# Designing a minibinder for glycine cleavage system H protein

The target is bacterial glycine cleavage system H protein.

Target sequence: MNVPEELRYSTDHEWVRTDGDVVRIGITDYAQDALGDVVFVQVPTVGQEVTAGDTFGEVESTKSVSDVFAPVSGTVVEVNEALADAPQSLNDDPYGDGWICTIRVSDPGQLDALLDAPAYQALVEG

Starting binder: SGKLRRVVRELIRFFQENPGLSVEEFERLIRALLEQFLGFLNRRMRERGRRVVERFIEIYRREKNQ

Computed backbone of the complex, before any changes:
């Protein structure tokens, strides 16, 4: 189970990588393992405004369908278009090529509410 | 789109319900299943649907080799 120390995490198994006022988002190694082989990803729309806790994407695997929840409030800036052709990137490289979208955060103070790696580790091992 | 997502859910059901086919029979049948939905999908969605089917076939083949 890989939980990178530099990232922040939601309780819904999303990771968040900060780059100034823009954050990159995907699903964790735990989440992709629990889902199994991913076959379809519905990414958000560029320009979409989201509120933390909203569903804004979806991952479908051979085993199940799971919502992706916005870990922060803001505006979607980029989406990973490659997931249309290569949804398995969520399985193979969840923290790299498996990224889903970026969000320009409306209030950077939101990042303080996210879990650090030890807290997320405790959540999934609990 | 919601139309492609609905087709993908039918493909997932087919995959789950048919673990005992040969790879060749699975390929034939899952492609035939997608063909039943092509009139429901626009050209872009048909292209994506075909890639989804190829992904299912890869997974099925891999599982048969385990």
């Amino acid at each position: 189970m890989n939980v990178p120390e530099e990232l922040r995490y939601s309780t819904d198994h999303e990771w968040v990588r900060t780059d100034g006022d823009v954050v990159r988002i995907g699903i964790t190694d735990y989440a992709q393992d629990a889902l199994g082989d991913v076959v379809f990803v519905q990414v958000p729309t560029v320009g979409q405004e989201v509120t933390a806790g909203d569903t804004f994407g979806e991952v479908e695997s051979t085993k199940s369908v799971s919502d992706v929840f916005a870990p922060v409030s803001g505006t979607v800036v980029e989406v990973n278009e490659a997931l249309a052709d290569a949804p398995q990137s969520l399985n193979d490289d969840p923290y790299g090529d498996g990224w889903i979208c970026t969000i320009r955060v409306s209030d950077p103070g939101q990042l303080d509410a996210l879990l650090d790696a030890p807290a997320y580790q405790a959540l999934v091992e609990g | 789109s919601g139309k492609l997502r609905r087709v993908v859910r039918e493909l997932i059901r087919f995959f789950q319900e048919n673990p005992g086919l040969s790879v060749e029979e699975f390929e034939r049948l899952i492609r035939a299943l997608l063909e039943q939905f092509l009139g429901f999908l626009n050209r872009r969605m048909r292209e994506r649907g075909r890639r989804v089917v190829e992904r299912f076939i890869e997974i099925y083949r891999r599982e048969k080799n385990q």

All structures here, and the effect of every swap, are computed predictions rather than measurements.

## 1. R55H

Our first baseline is the starting binder. Its R55, on helix 3, forms a salt bridge with target D37, hydrogen-bonds to N91 and the V38 backbone, and rests against V39 and Q88. What happens with histidine here?

Prediction: R55H is a poorer predicted binder. Histidine still meets target V39 and Q88, but the salt bridge and hydrogen bonds disappear, probably because it is shorter and mostly uncharged.

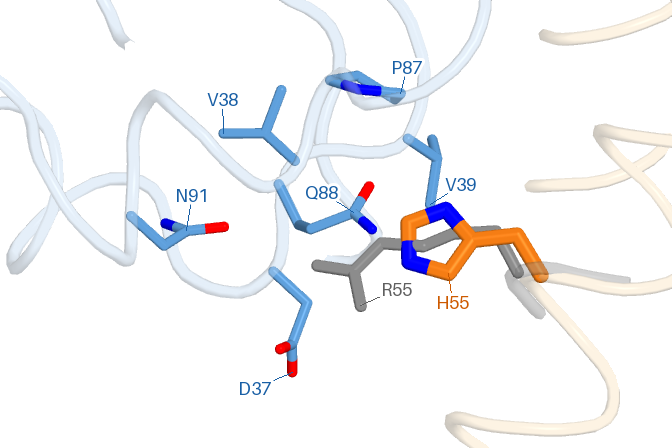
R55H, with the old side chain in gray, the new one in orange, and target D37, V38, V39, P87, Q88 and N91 in blue. Dashes in these pictures mark polar contacts in a single prediction; only those that persist from model to model count as bonds in the text.

## 2. I59D

Binder I59, also on helix 3, lies against target D37 and T62. How does aspartate fare in its place?

Prediction: I59D is predicted to be very harmful, and the mutant cannot be placed reliably on the target. A likely cause is that a negative charge replaces nonpolar surface right beside the target's acidic D37.

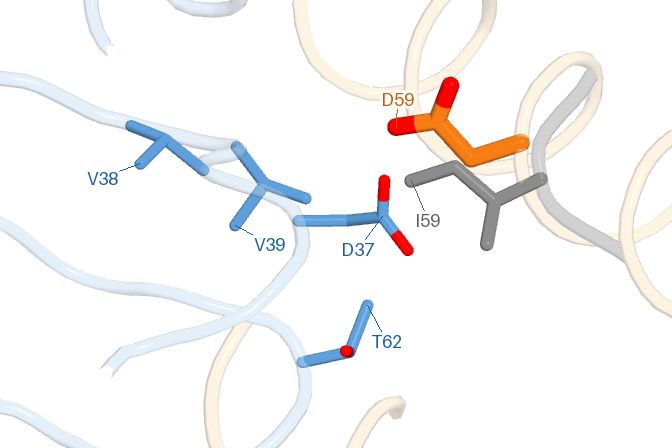
I59D laid onto the earlier design's pose, near target D37, V38, V39 and T62.

## 3. F56Y

The ring of binder F56, on helix 3, contacts target V39 and T62. What does adding a hydroxyl do?

Prediction: F56Y makes a far poorer predicted binder. There is no trustworthy pose to inspect, but the hydroxyl may crowd the site or be buried without a hydrogen-bond partner.

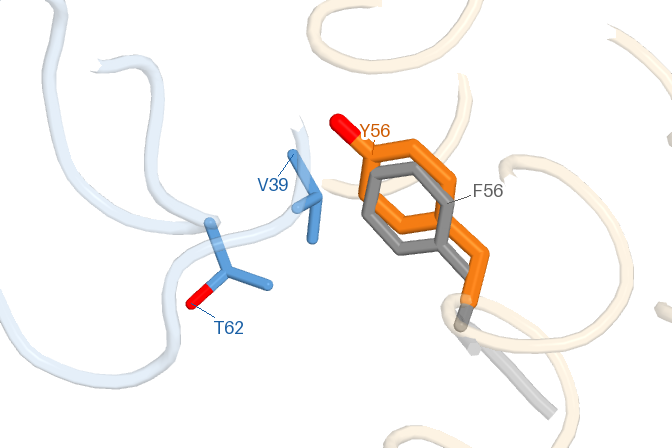
F56Y beside target V39 and T62.

## 4. R55Q

Return to binder R55, with its polar links to target D37, V38 and N91. What if it becomes glutamine, a neutral hydrogen-bond donor and acceptor?

Prediction: The swap is predicted to be harmful. Q55 only grazes target V38, V39, P87 and Q88. Taken with histidine, this suggests that polarity is not enough without arginine's reach and charge.

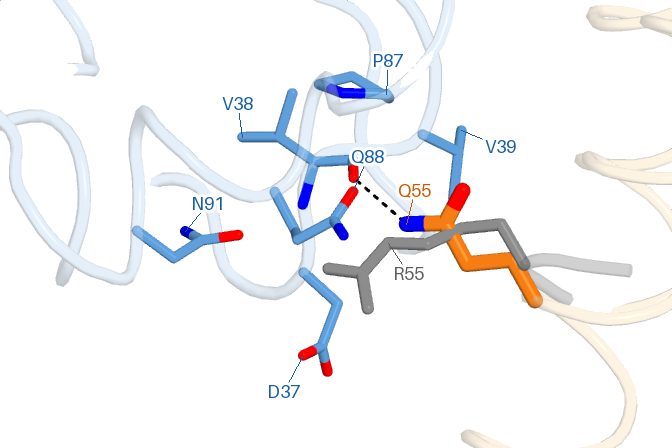
R55Q among target D37, V38, V39, P87, Q88 and N91.

## 5. I12F

On helix 1, binder I12 sits against target V39. What comes of a larger, aromatic side chain?

Prediction: I12F is a poorer predicted binder. F12 meets target T62 instead, and the interface shifts. Binder R9 gains contact with target T62, and binder V52 with target F40, but binder L4 and V8 leave that ring and binder R5 loses its salt bridge to target E58. The added bulk probably changes how the helices sit.

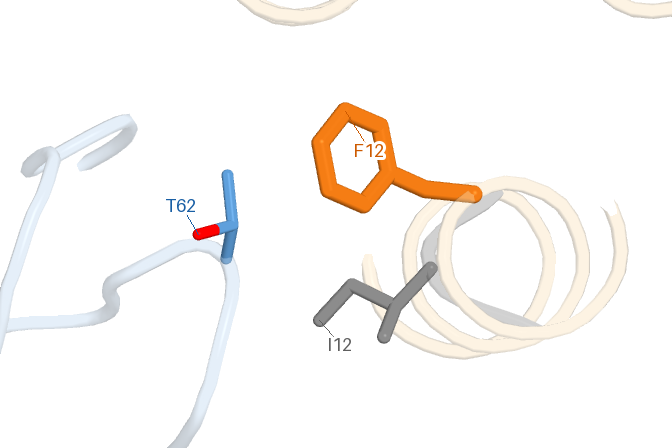
I12F near target T62, with the old binder laid onto the new pose.

## 6. I12L

Leucine matches isoleucine in size but branches farther from the backbone. How does it do in place of binder I12, against target V39?

Prediction: I12L is predicted to be harmful. The side chain trades target V39 for T62, which suggests that shape matters here as well as volume.

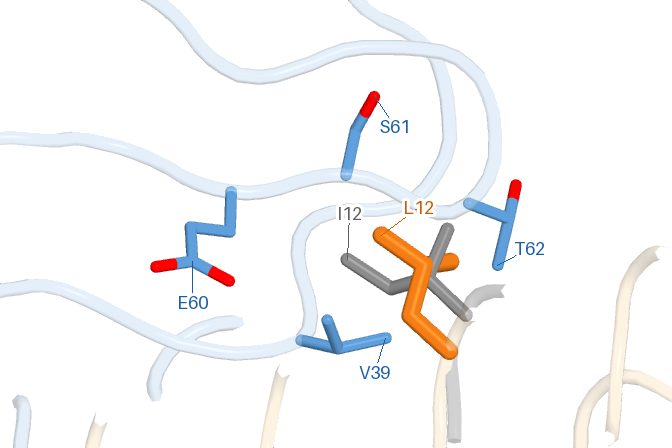
I12L with target V39, E60, S61 and T62.

## 7. F15Q

Binder F15, a turn farther along helix 1, leans on target T62. What follows when glutamine replaces it?

Prediction: This mutant is a poorer predicted binder. Q15 hardly reaches target T62, binder I12 loses target V39, and binder Q16 loses its hydrogen bond to the T62 backbone. The ring may help hold this stretch of helix against the target loop.

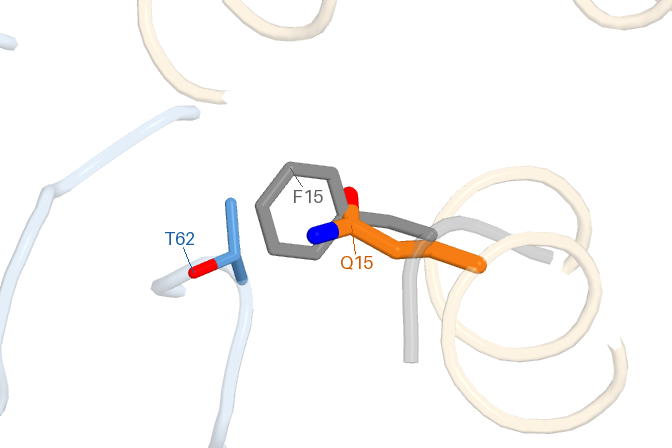
F15Q beside target T62.

## 8. F56L

Consider binder F56 again, touching target V39 and T62. What happens with leucine, which is smaller and still nonpolar?

Prediction: F56L is predicted to be helpful, and the mutant becomes the baseline. L56 keeps only the contact with target V39, so the contacts alone do not explain the gain. Alongside the tyrosine result, it hints at a tight site that suits a compact hydrophobic group.

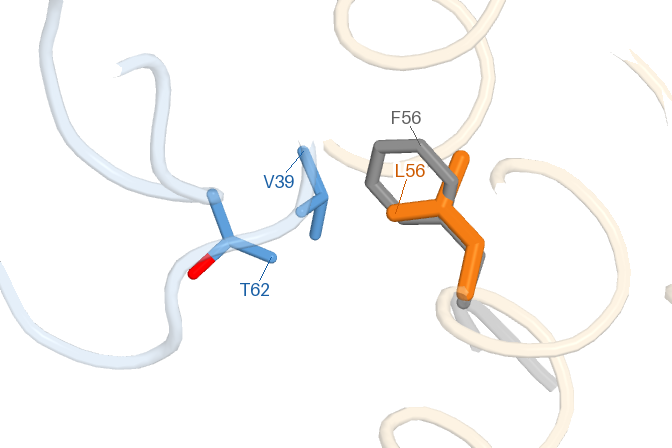
F56L beside target V39 and T62.

## 9. I12V

In this baseline, binder I12 touches both target V39 and T62. What does trimming it to valine do?

Prediction: I12V is predicted to be harmless but brings no gain, so isoleucine stays. V12 contacts target E60 and T62, while binder R5 and R9 settle against target E58 and E60, respectively. Valine branches at the same carbon as isoleucine, which may be why it is tolerated.

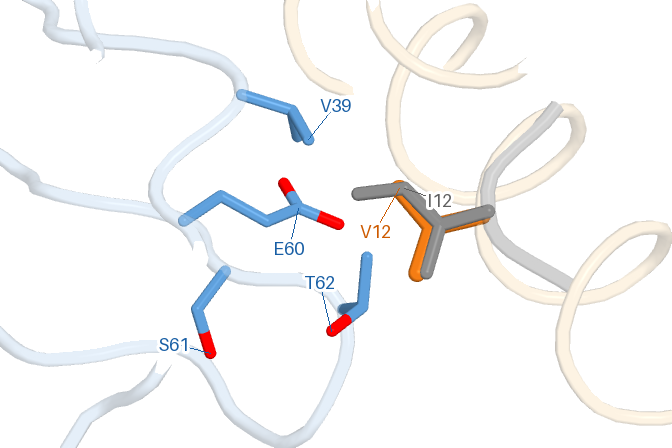
I12V with target V39, E60, S61 and T62.

## 10. R51V

Binder R51, on helix 3, lies against target D85 and forms a salt bridge with it. How does valine compare?

Prediction: R51V gives a better predicted binder and joins F56L in the baseline. V51 still touches target D85, without the salt bridge. Binder V52 gains contact with target V39, while binder R5 leaves target F40. Perhaps the shorter side chain lets helix 3 sit more snugly, outweighing an ion pair that must compete with water.

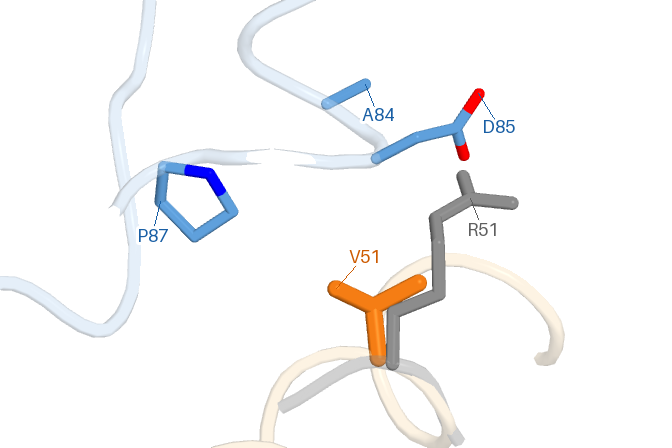
R51V near target A84, D85 and P87.

## 11. F40L

The binder has its own F40, on helix 2, which makes no lasting contact with the target. What does leucine do there?

Prediction: The swap is predicted to be helpful and enters the baseline alongside F56L and R51V. L40 has no lasting target contact either, so the interface offers no explanation. An effect on the binder's own packing is possible.

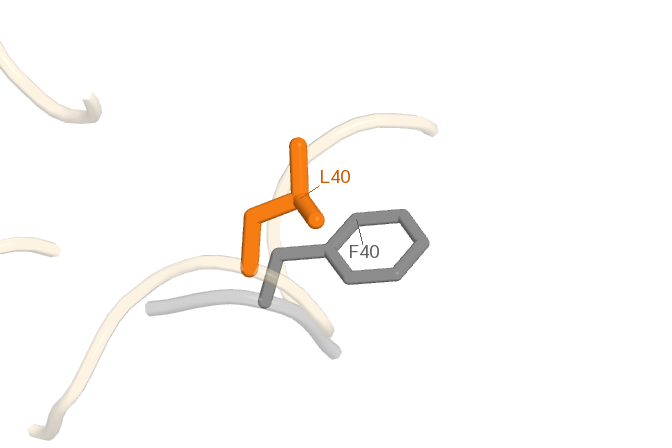
Binder F40L, with no target residue close enough to be drawn.

## 12. R48S

Binder R48, on helix 3, rests on target F40 and A84 and hydrogen-bonds to the V41 backbone. What if it is shortened to serine?

Prediction: R48S is predicted to be harmful. S48 keeps no consistent contact with the target, presumably because it is too short to supply either the packing or the hydrogen bond.

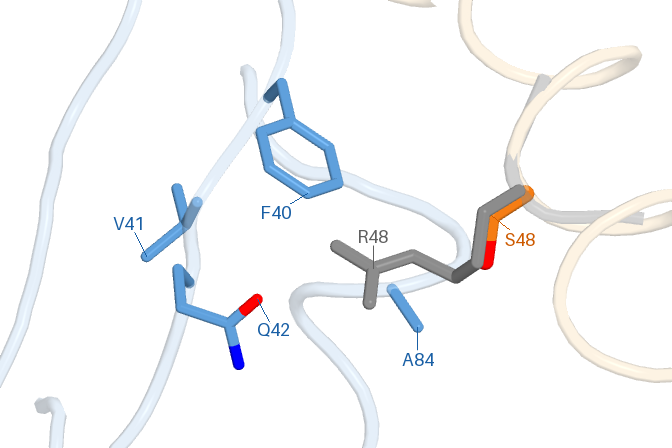
R48S with target F40, V41, Q42 and A84.

## 13. F15T

Binder F15 still leans on target T62. How does threonine, small and branched, serve here?

Prediction: F15T yields a poorer predicted binder. T15 makes no dependable target contact. As with glutamine, the likely loss is the broad nonpolar face that reaches the loop.

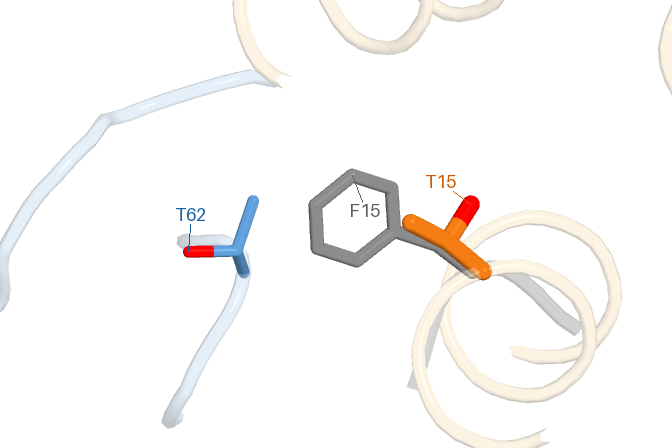
F15T beside target T62.

## 14. I12D

What happens if binder I12, lying against target V39 and T62, becomes aspartate?

Prediction: I12D is predicted to be severely harmful, and no convincing bound arrangement emerges. Burying a charge against target V39 is probably costly, and nearby target E60 may repel it too.

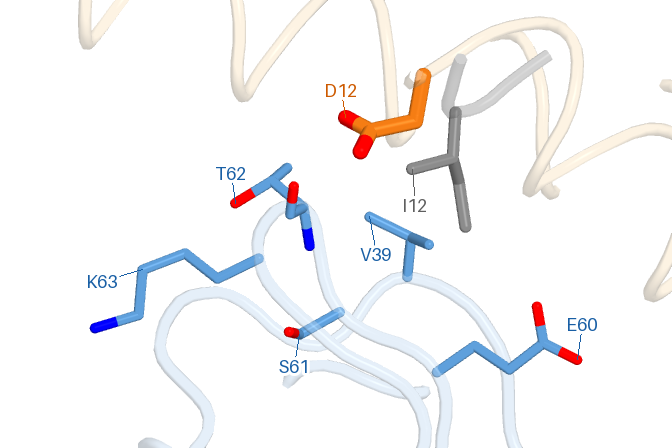
I12D laid onto the earlier design's pose, with target V39, E60, S61, T62 and K63.

## 15. E63N

Binder E63, on helix 3, holds a negative charge close to that of target D37. What is the effect of neutral asparagine?

Prediction: E63N is predicted to be harmless, though no improvement, and the baseline keeps E63. N63 removes the like-charge pairing but forms no stable contact. Water may already screen the repulsion near this end of the helix.

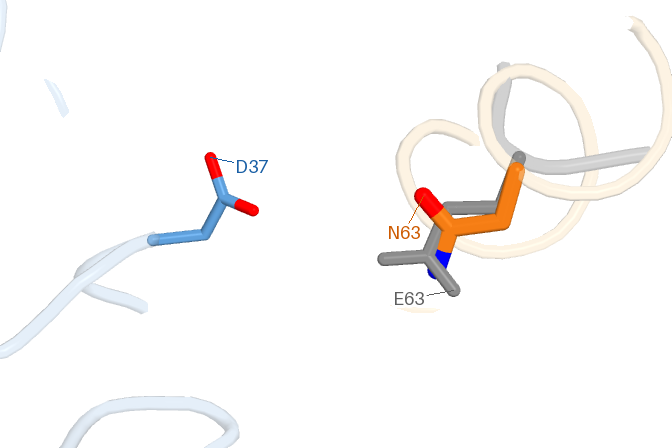
E63N near target D37.

## 16. L4I

Binder L4, near the start of helix 1, touches target F40. How does its isomer isoleucine compare?

Prediction: The mutant is about as good a predicted binder as the baseline, which keeps L4. I4 still meets target F40, although binder R5 no longer rests against target E58. Either shape seems able to cover this part of the ring.

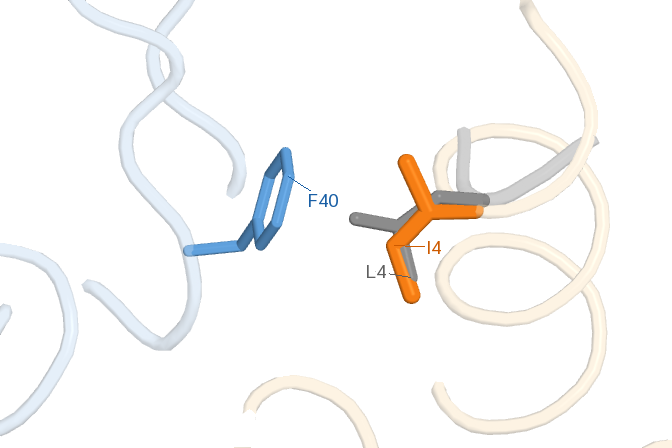
L4I beside target F40.

## 17. V51Y

Binder V51 now contacts target D85 and P87. What does tyrosine, with its ring and hydroxyl, do here?

Prediction: V51Y is a much poorer predicted binder and is not kept. Y51 retains target D85 but loses P87, and binder R5 loses its packing against target E58. These changes seem modest for so large a drop, but a rigid ring may fit badly where valine is compact and arginine can bend away.

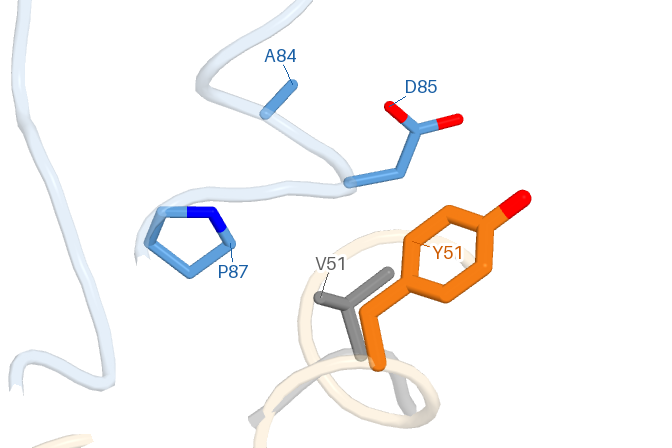
V51Y near target A84, D85 and P87.

## What does this target want?

The best design carries F40L, R51V and F56L, and is a far better predicted binder than the starting one, with a confidently modelled interface.

Final binder: SGKLRRVVRELIRFFQENPGLSVEEFERLIRALLEQFLGLLNRRMRERGRVVVERLIEIYRREKNQ

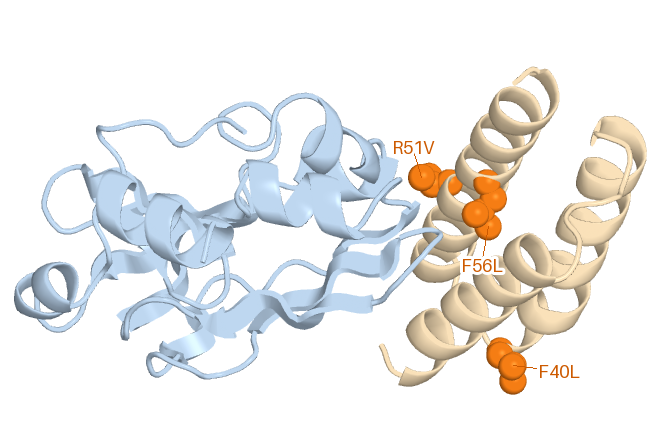
The final complex, with the target pale blue, the binder pale orange, and the side chains changed by F40L, R51V and F56L as orange spheres.

The predictions favor a nonpolar core over target V39, F40 and T62, supplied by binder L4, V8, I12, F15, V52, L56 and I59. Shape matters within it. Position 12 prefers isoleucine or valine, position 15 prefers phenylalanine to the smaller polar residues tried, and position 56 prefers leucine to phenylalanine or tyrosine. Position 4 accepts leucine or isoleucine.

Around that core, they favor arginine at binder 48 and 55, long enough to reach the target backbone, and compact valine at 51. Leucine is preferred at binder 40, away from the interface. Binder R5, R9 and R62 pair with target acids, and binder Q16 hydrogen-bonds to the target T62 backbone, but no swap tests their importance.

The changes to avoid, by these predictions, are aspartate at binder 12 or 59, tyrosine at 51 or 56, and shorter replacements for R48 or R55.